# Design review: a nanobody against a YlxR domain-containing protein

## The starting design and how it sits

The starting design is a 120-residue nanobody, modelled with all three CDR loops against a YlxR domain-containing protein from Actinomycetes.

Target sequence: MSADGVDSTLVTRTCIGCRSRDAVTALVRLVAVPGETTTVVTPDPRRSMPGRGAHLHPDPRCLELARRRKAFGRALRLEGPLDLTPLDAVADRTMHQ

Starting nanobody: QLQLVESGGGLVQPGGSLRLSCEASGFPVIYFGMAWYRQAPGKQRELVAFIYIGGETKYADSVKGRFTISRDNAKNTVYLQMNSLRPEDTAIYYCAKRGGPGNSNEVGYWGKGTPVTVSS

Every structure and outcome here is a computed prediction, with no laboratory measurement behind it. Residues are numbered sequentially along each chain, not by an antibody scheme.

In CDR1, Pro28, Ile30 and Tyr31 cover a nonpolar patch formed by target Pro43, Pro45, Ala89 and Val90, while Phe32 lies against target Pro58 and Asp92. In CDR2, Tyr52 meets target Val6 and Thr25, Ile53 nestles among target Ala26, Leu27, Val28, Pro45 and Pro58, and Glu56 pairs with target Arg47. In CDR3, Lys97 forms a salt bridge with target Asp92, and Pro101 rests on target His57, Asp59 and Cys62.

Each variant is made from, and compared with, the parent sequence, meaning the best design up to that point.

## The CDR3 tip and the flank of CDR2

The Gly102Pro variant is predicted to bind the target less strongly than the parent sequence. Binder Gly102 only grazes target Asp22 and His57, and with proline there is no reliable binding pose. Proline restricts the backbone, which may not suit the loop as it stands, with another proline immediately before it.

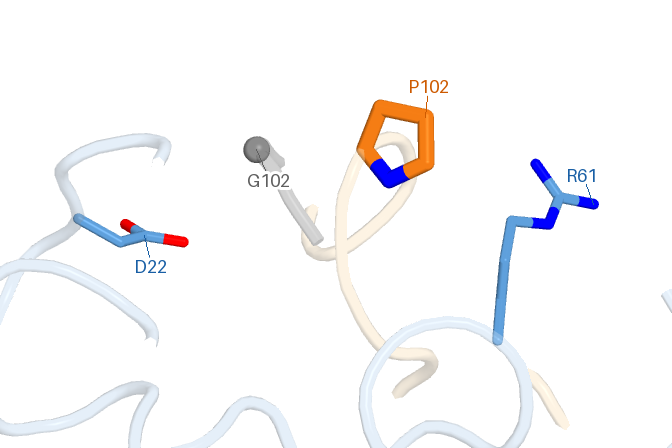
Gly102Pro is overlaid on the parent pose near target Asp22 and Arg61, with the old side chain gray, the new one orange and target residues blue. Each close-up shows one of several predicted models, with close polar atoms joined by dashes; the description keeps to bonds found in a majority of the models.

The Tyr52Asn mutant is expected to bind far less avidly than the parent sequence. The tyrosine lies against target Val6 and Thr25, whereas the asparagine variant cannot be placed with confidence. A small polar amide probably cannot replace the ring's broad packing surface.

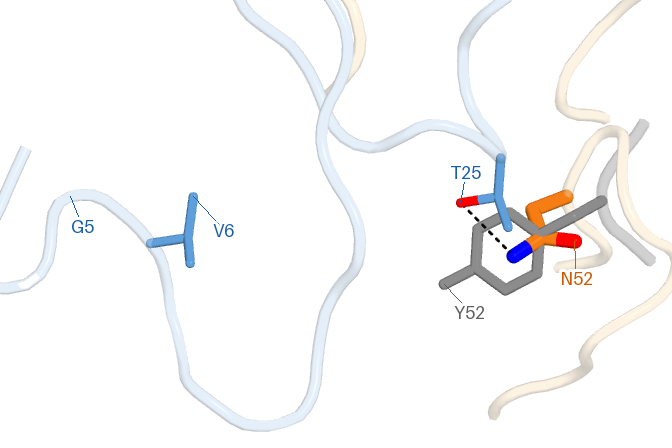
Tyr52Asn is shown with target Gly5, Val6 and Thr25.

With Lys58Ile, the binder's predicted grip is far worse. Binder Lys58 merely brushes target Gly5, yet its replacement leaves the pose uncertain. The edit trades a flexible, charged side chain for a branched hydrophobic one, but the contacts do not explain so large a loss.

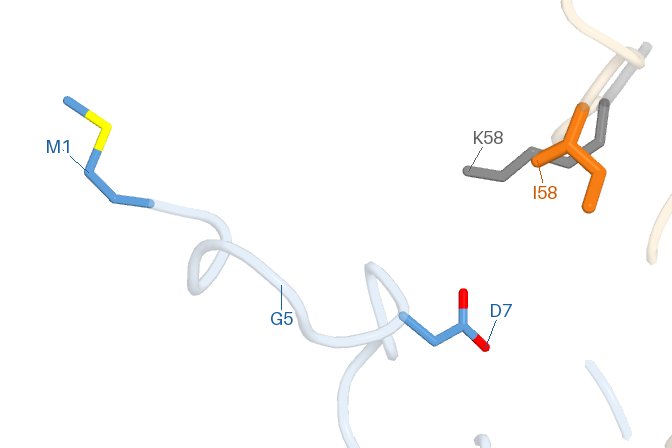
Lys58Ile is shown with target Met1, Gly5 and Asp7.

Against the parent sequence, Tyr52Asn plus Tyr59Ile is computed to be far weaker. The ring against target Val6 and Thr25 is again removed, and no dependable pose emerges. Binder Tyr59 has no persistent target contact, and because Tyr52Asn is so damaging alone, the effect of Tyr59Ile cannot be read.

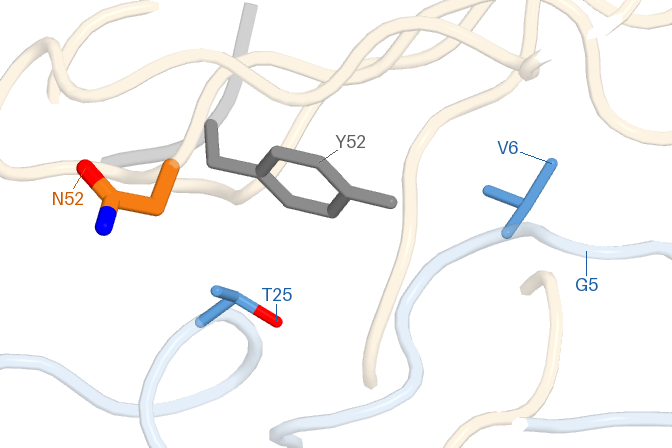
The Tyr52Asn edit of this pair appears with target Gly5, Val6 and Thr25.

Modelling suggests that, upon Pro101Tyr, the binder gains affinity. The tyrosine keeps the proline's contacts with target His57, Asp59 and Cys62 and also reaches target Cys18 and Arg61. A larger ring with a polar tip plausibly suits this mixed surface, although the pose also shifts, so the gain may not be purely local. Pro101Tyr is carried forward into the parent sequence.

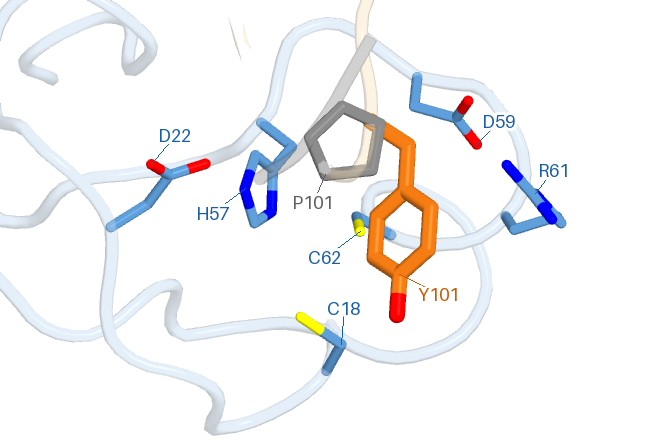
Pro101Tyr is shown among target Cys18, His57, Asp59, Arg61 and Cys62.

## The central patch and its borders

The Glu56Met variant seems, in the prediction, to bind far less strongly than the parent sequence. Binder Glu56 hydrogen-bonds to target Ser8, lies against target Thr25 and forms a salt bridge with target Arg47. Methionine yields no trustworthy pose, perhaps because an uncharged, greasy side chain fits poorly in this polar, positively charged neighbourhood.

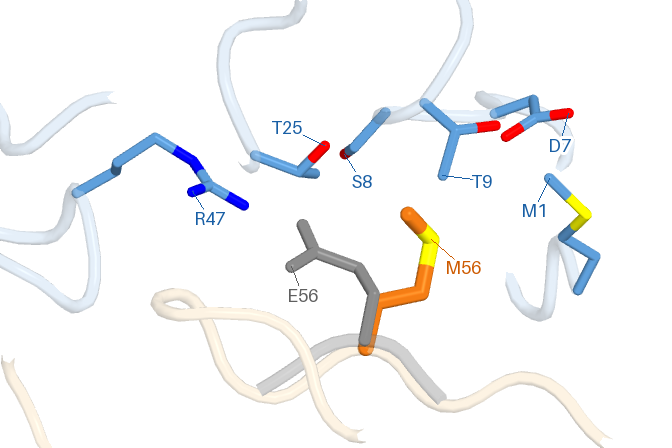
Glu56Met is overlaid on the parent pose near target Ser8, Thr25 and Arg47.

The mutant combining Phe32Asn and Gly100Asn is expected to bind far less avidly than the parent sequence. Binder Phe32 presses against target Pro58 and Asp92, while binder Gly100 skims those residues and target Ala26, His57 and Asp59. The variant has no clear placement. Lost aromatic packing or crowding at the glycine could be responsible, and the two cannot be separated.

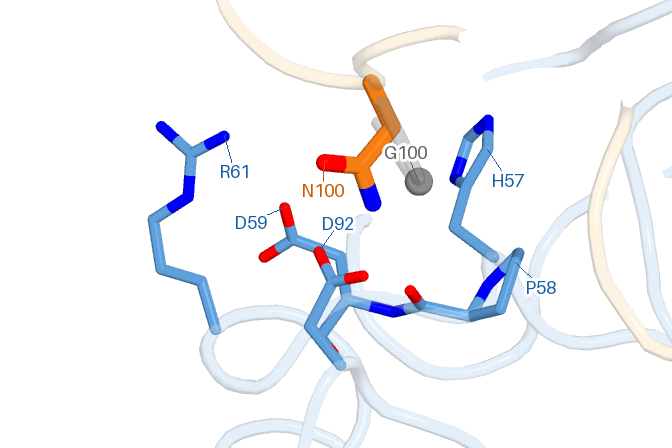
Gly100Asn is overlaid on the parent pose near target His57, Pro58, Asp59 and Asp92.

With Ile53Leu, the modelled grip is far worse. Binder Ile53 fits among target Ala26, Leu27, Val28, Pro45 and Pro58, and its backbone hydrogen-bonds to target Thr25 and Arg47. Leucine has the same size but branches farther from the backbone, and the pose becomes unreliable. The site appears to select for shape as well as hydrophobicity.

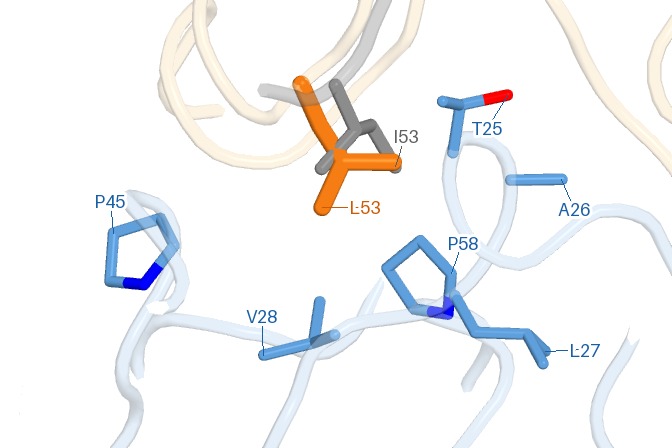
Ile53Leu is shown among target Ala26, Leu27, Val28, Pro45 and Pro58.

Compared with the parent sequence, Ile30Glu plus Gly102Ser is predicted to be far weaker. Binder Ile30 leans on target Pro45, and binder Gly102 lightly touches target Asp22 and His57; after the edits, no firm pose remains. A charge against the target's nonpolar proline ring may be costly, but neither edit is tested alone.

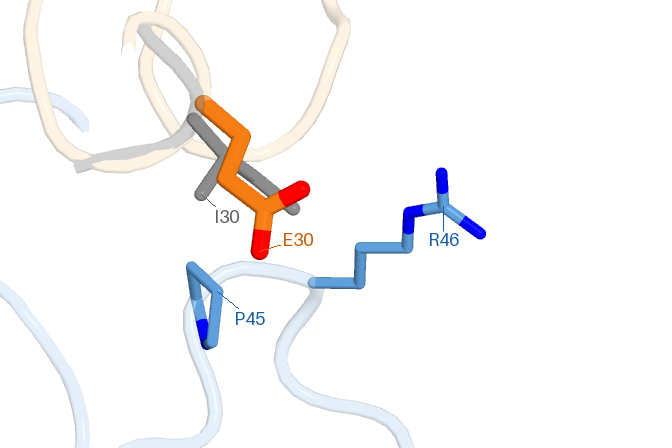
Ile30Glu is overlaid on the parent pose beside target Pro45 and Arg46.

Modelling suggests that Gly54Phe costs the binder much of its affinity. Binder Gly54 makes a main-chain hydrogen bond with the backbone of target Pro45, and the phenylalanine variant finds no convincing seat. Where two backbones approach so closely, there is probably no room for a ring.

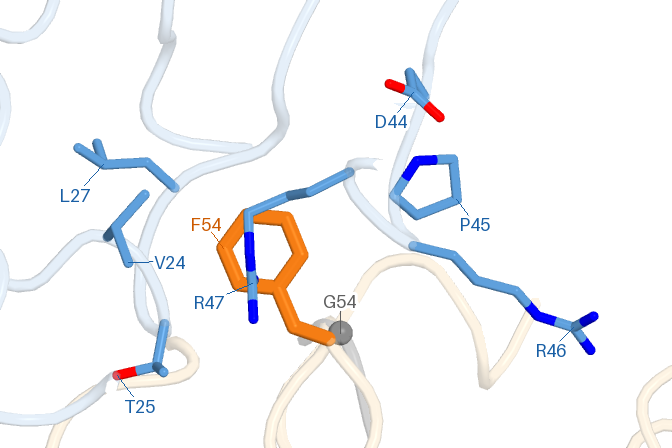
Gly54Phe is overlaid on the parent pose near target Leu27, Asp44, Pro45 and Arg47.

## CDR3 and the neighbouring loops

On the parent sequence that now carries Tyr101, the Gly102Pro variant is predicted to bind more strongly. Where glycine only skirts target Asp22 and His57, proline settles against target Cys18, His57 and Cys62. Binder Tyr101 meanwhile gives up its packing against target Cys18, His57 and Asp59, so the loop redistributes its contacts. The same edit is harmful beside binder Pro101, showing that its value depends on its neighbour. Gly102Pro is carried forward.

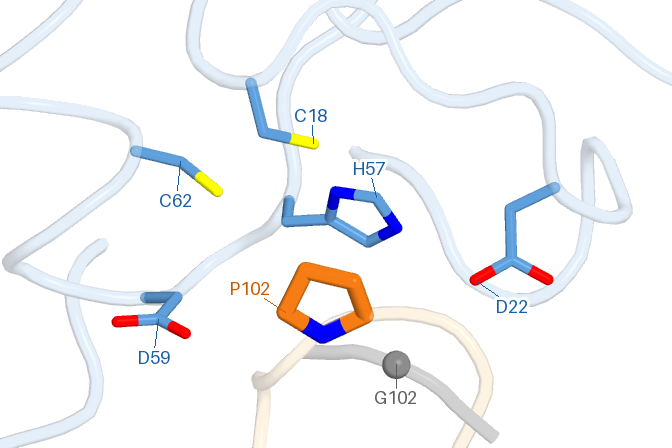
Gly102Pro is shown with target Cys18, Asp22, His57, Asp59 and Cys62.

The Gly108Asp mutant is expected to bind less avidly than the parent sequence. Neither residue holds a lasting contact with the target. However, binder Pro102 loses its contact with target Cys18, and binder Asn103 loses a backbone hydrogen bond to target Asp22, suggesting an indirect effect on the shape of CDR3.

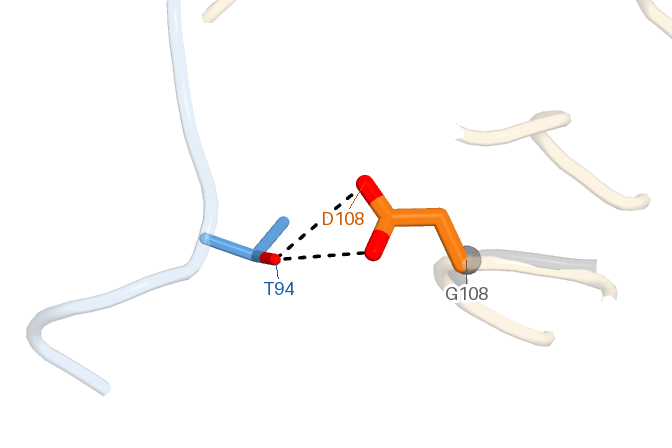
Gly108Asp is shown with target Thr94.

With Tyr31Ile, the binder is predicted to grip far worse. The tyrosine spans target Val28, Pro43, Pro45, Ala89 and Val90, while isoleucine leaves the pose in doubt. Although hydrophobic, isoleucine probably lacks the reach and flat face to cover a patch built from separate stretches of the target chain.

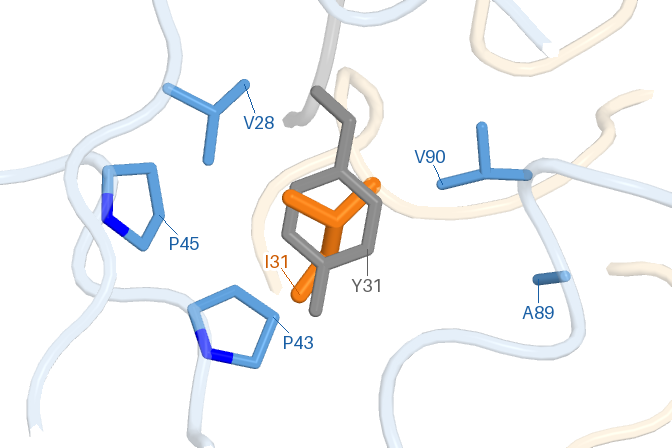
Tyr31Ile is shown among target Val28, Pro43, Pro45, Ala89 and Val90.

Set against the parent sequence, Glu56Tyr is computed to be far weaker. The glutamate touches target Thr25 and pairs with target Arg47, and the tyrosine variant cannot be reliably positioned. As with methionine, a bulky neutral residue appears to be a poor substitute for an acid here.

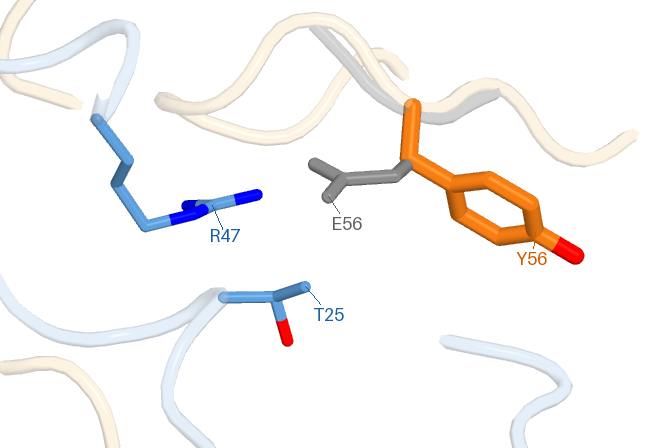
Glu56Tyr is overlaid on the parent pose beside target Thr25 and Arg47.

Modelling suggests that, with Lys58Trp and Gly108Tyr together, the binder loses a great deal of affinity. Neither position consistently touches the target in the parent sequence, and the variant has no well-defined pose. The added rings may disturb the loops, but the contacts offer no explanation and do not single out either edit.

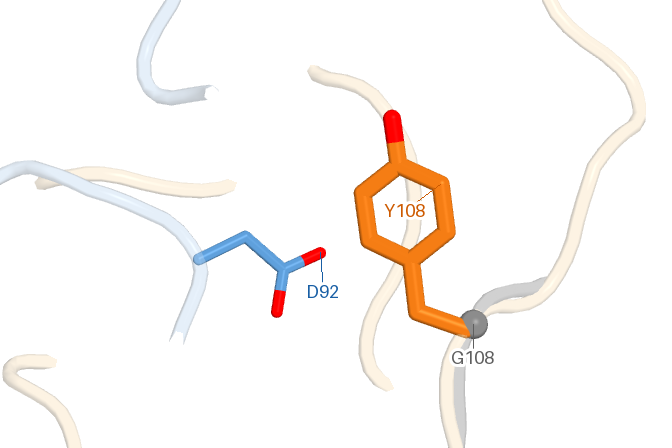
Gly108Tyr is overlaid on the parent pose near target Asp92.

## The target's C-terminal helix

The variant pairing Pro28Asp with Gly108Asp is predicted to bind more strongly than the parent sequence. Binder Asp28, like the proline it replaces, only grazes target Ala89. Binder Asp108 rests against target Met95, a contact glycine lacks, despite lying near the like charge of target Asp92. Binder Phe27 and Lys97 also gain packing against target Asp92.

Since Gly108Asp alone is unfavourable on the same parent sequence, adding Pro28Asp makes the difference, perhaps by adjusting how the binder meets this end of the target. Pro28Asp is not tested alone, so whether Asp108 helps is unknown. Both edits are carried forward.

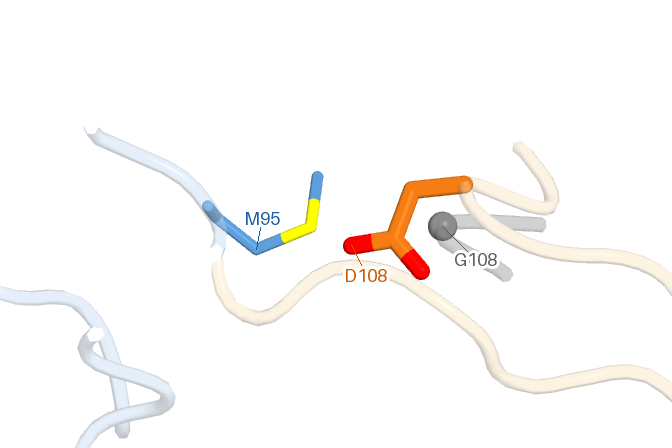
The Gly108Asp edit of this pair appears with target Met95.

## The target segment from Arg21 to Val28

The Asn103Arg mutant is expected to bind far less avidly than the parent sequence. Binder Asn103 hydrogen-bonds to the backbone of target Arg21 and, through its own backbone, to target Asp22, whereas arginine keeps no stable contact. Binder Pro102 also loses target Cys18 and Cys62. New contacts from binder Leu2 to target Thr94 and binder Tyr101 to target Cys62 do not compensate. The short amide probably helps pin the loop in place.

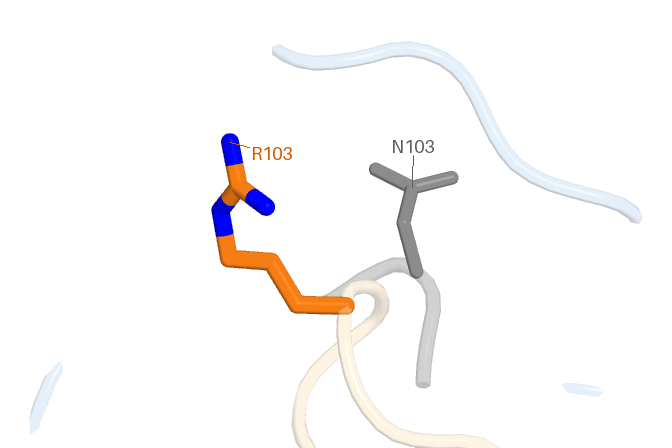
Asn103Arg is shown with the parent binder overlaid on the variant's pose, and no target residue near enough to draw.

With Ile53Leu on the current parent sequence, the predicted grip is again far worse. Leucine keeps contact with target Leu27 and Val28 but loses target Ala26 and Pro58, along with the backbone hydrogen bonds to target Thr25 and Arg47. Moving the branch point seems to unseat the main chain as well as the side chain.

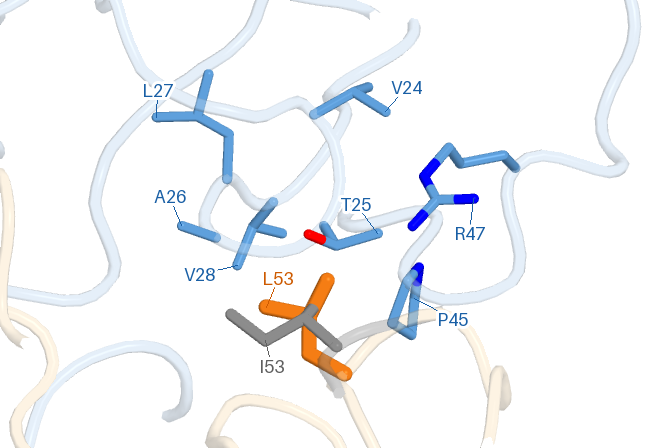
Ile53Leu is shown with target Thr25, Ala26, Leu27, Val28 and Arg47.

Relative to the parent sequence, Glu56Asp is computed to be about equivalent. The shorter acid only brushes target Thr25, losing the hydrogen bond to target Ser8 and the salt bridge with target Arg47. Elsewhere, binder Leu2 meets target Thr94 and binder Asp28 pairs with target Arg93. Those gains may offset the losses, or negative charge here may matter more than a direct salt bridge. The parent sequence keeps Glu56.

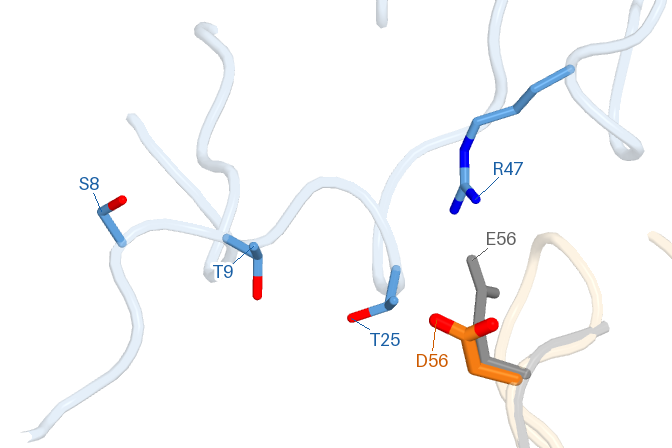
Glu56Asp is shown with target Ser8, Thr9, Thr25 and Arg47.

## The whole interface

The best design overall carries Pro28Asp, Pro101Tyr, Gly102Pro and Gly108Asp. It is predicted to bind far better than the starting design, and its interface is modelled with confidence.

Final nanobody: QLQLVESGGGLVQPGGSLRLSCEASGFDVIYFGMAWYRQAPGKQRELVAFIYIGGETKYADSVKGRFTISRDNAKNTVYLQMNSLRPEDTAIYYCAKRGGYPNSNEVDYWGKGTPVTVSS

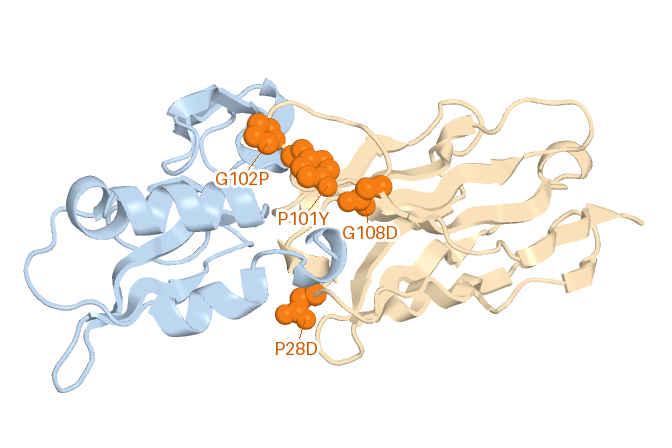
The final complex shows the target in pale blue and the binder in pale orange, with side chains that differ from the start as orange spheres.

The predictions favour a closely fitted hydrophobic centre. On the binder, that means isoleucine at 53 against target Ala26, Leu27, Val28 and Pro58, glycine at 54 beside the backbone of target Pro45, and broad aromatic rings at 31 and 52. Binder Ile30 and Phe32 extend this surface and are sensible to retain, although each is edited only as part of a pair.

Around the centre, the predictions favour an acid at binder position 56 near target Arg47, and asparagine at 103 for hydrogen bonds to target Arg21 and Asp22. Binder Tyr101 followed by Pro102 suits the patch of target Cys18, His57, Asp59 and Cys62. Binder Asp28 and Asp108 are supported as a pair, while the salt bridge from binder Lys97 to target Asp92 is present in both the starting and final designs but untested.

The predictions argue against shrinking the binder's rings at 31 and 52, using even leucine at 53, adding bulk at 54, placing large neutral residues at 56, or putting arginine at 103. Binder Lys58 is best left alone despite its scant contact, since both variants that replace it fare far worse. Avoid transferring edits without their context: Pro102 is favoured only beside Tyr101, and Asp108 only alongside Asp28.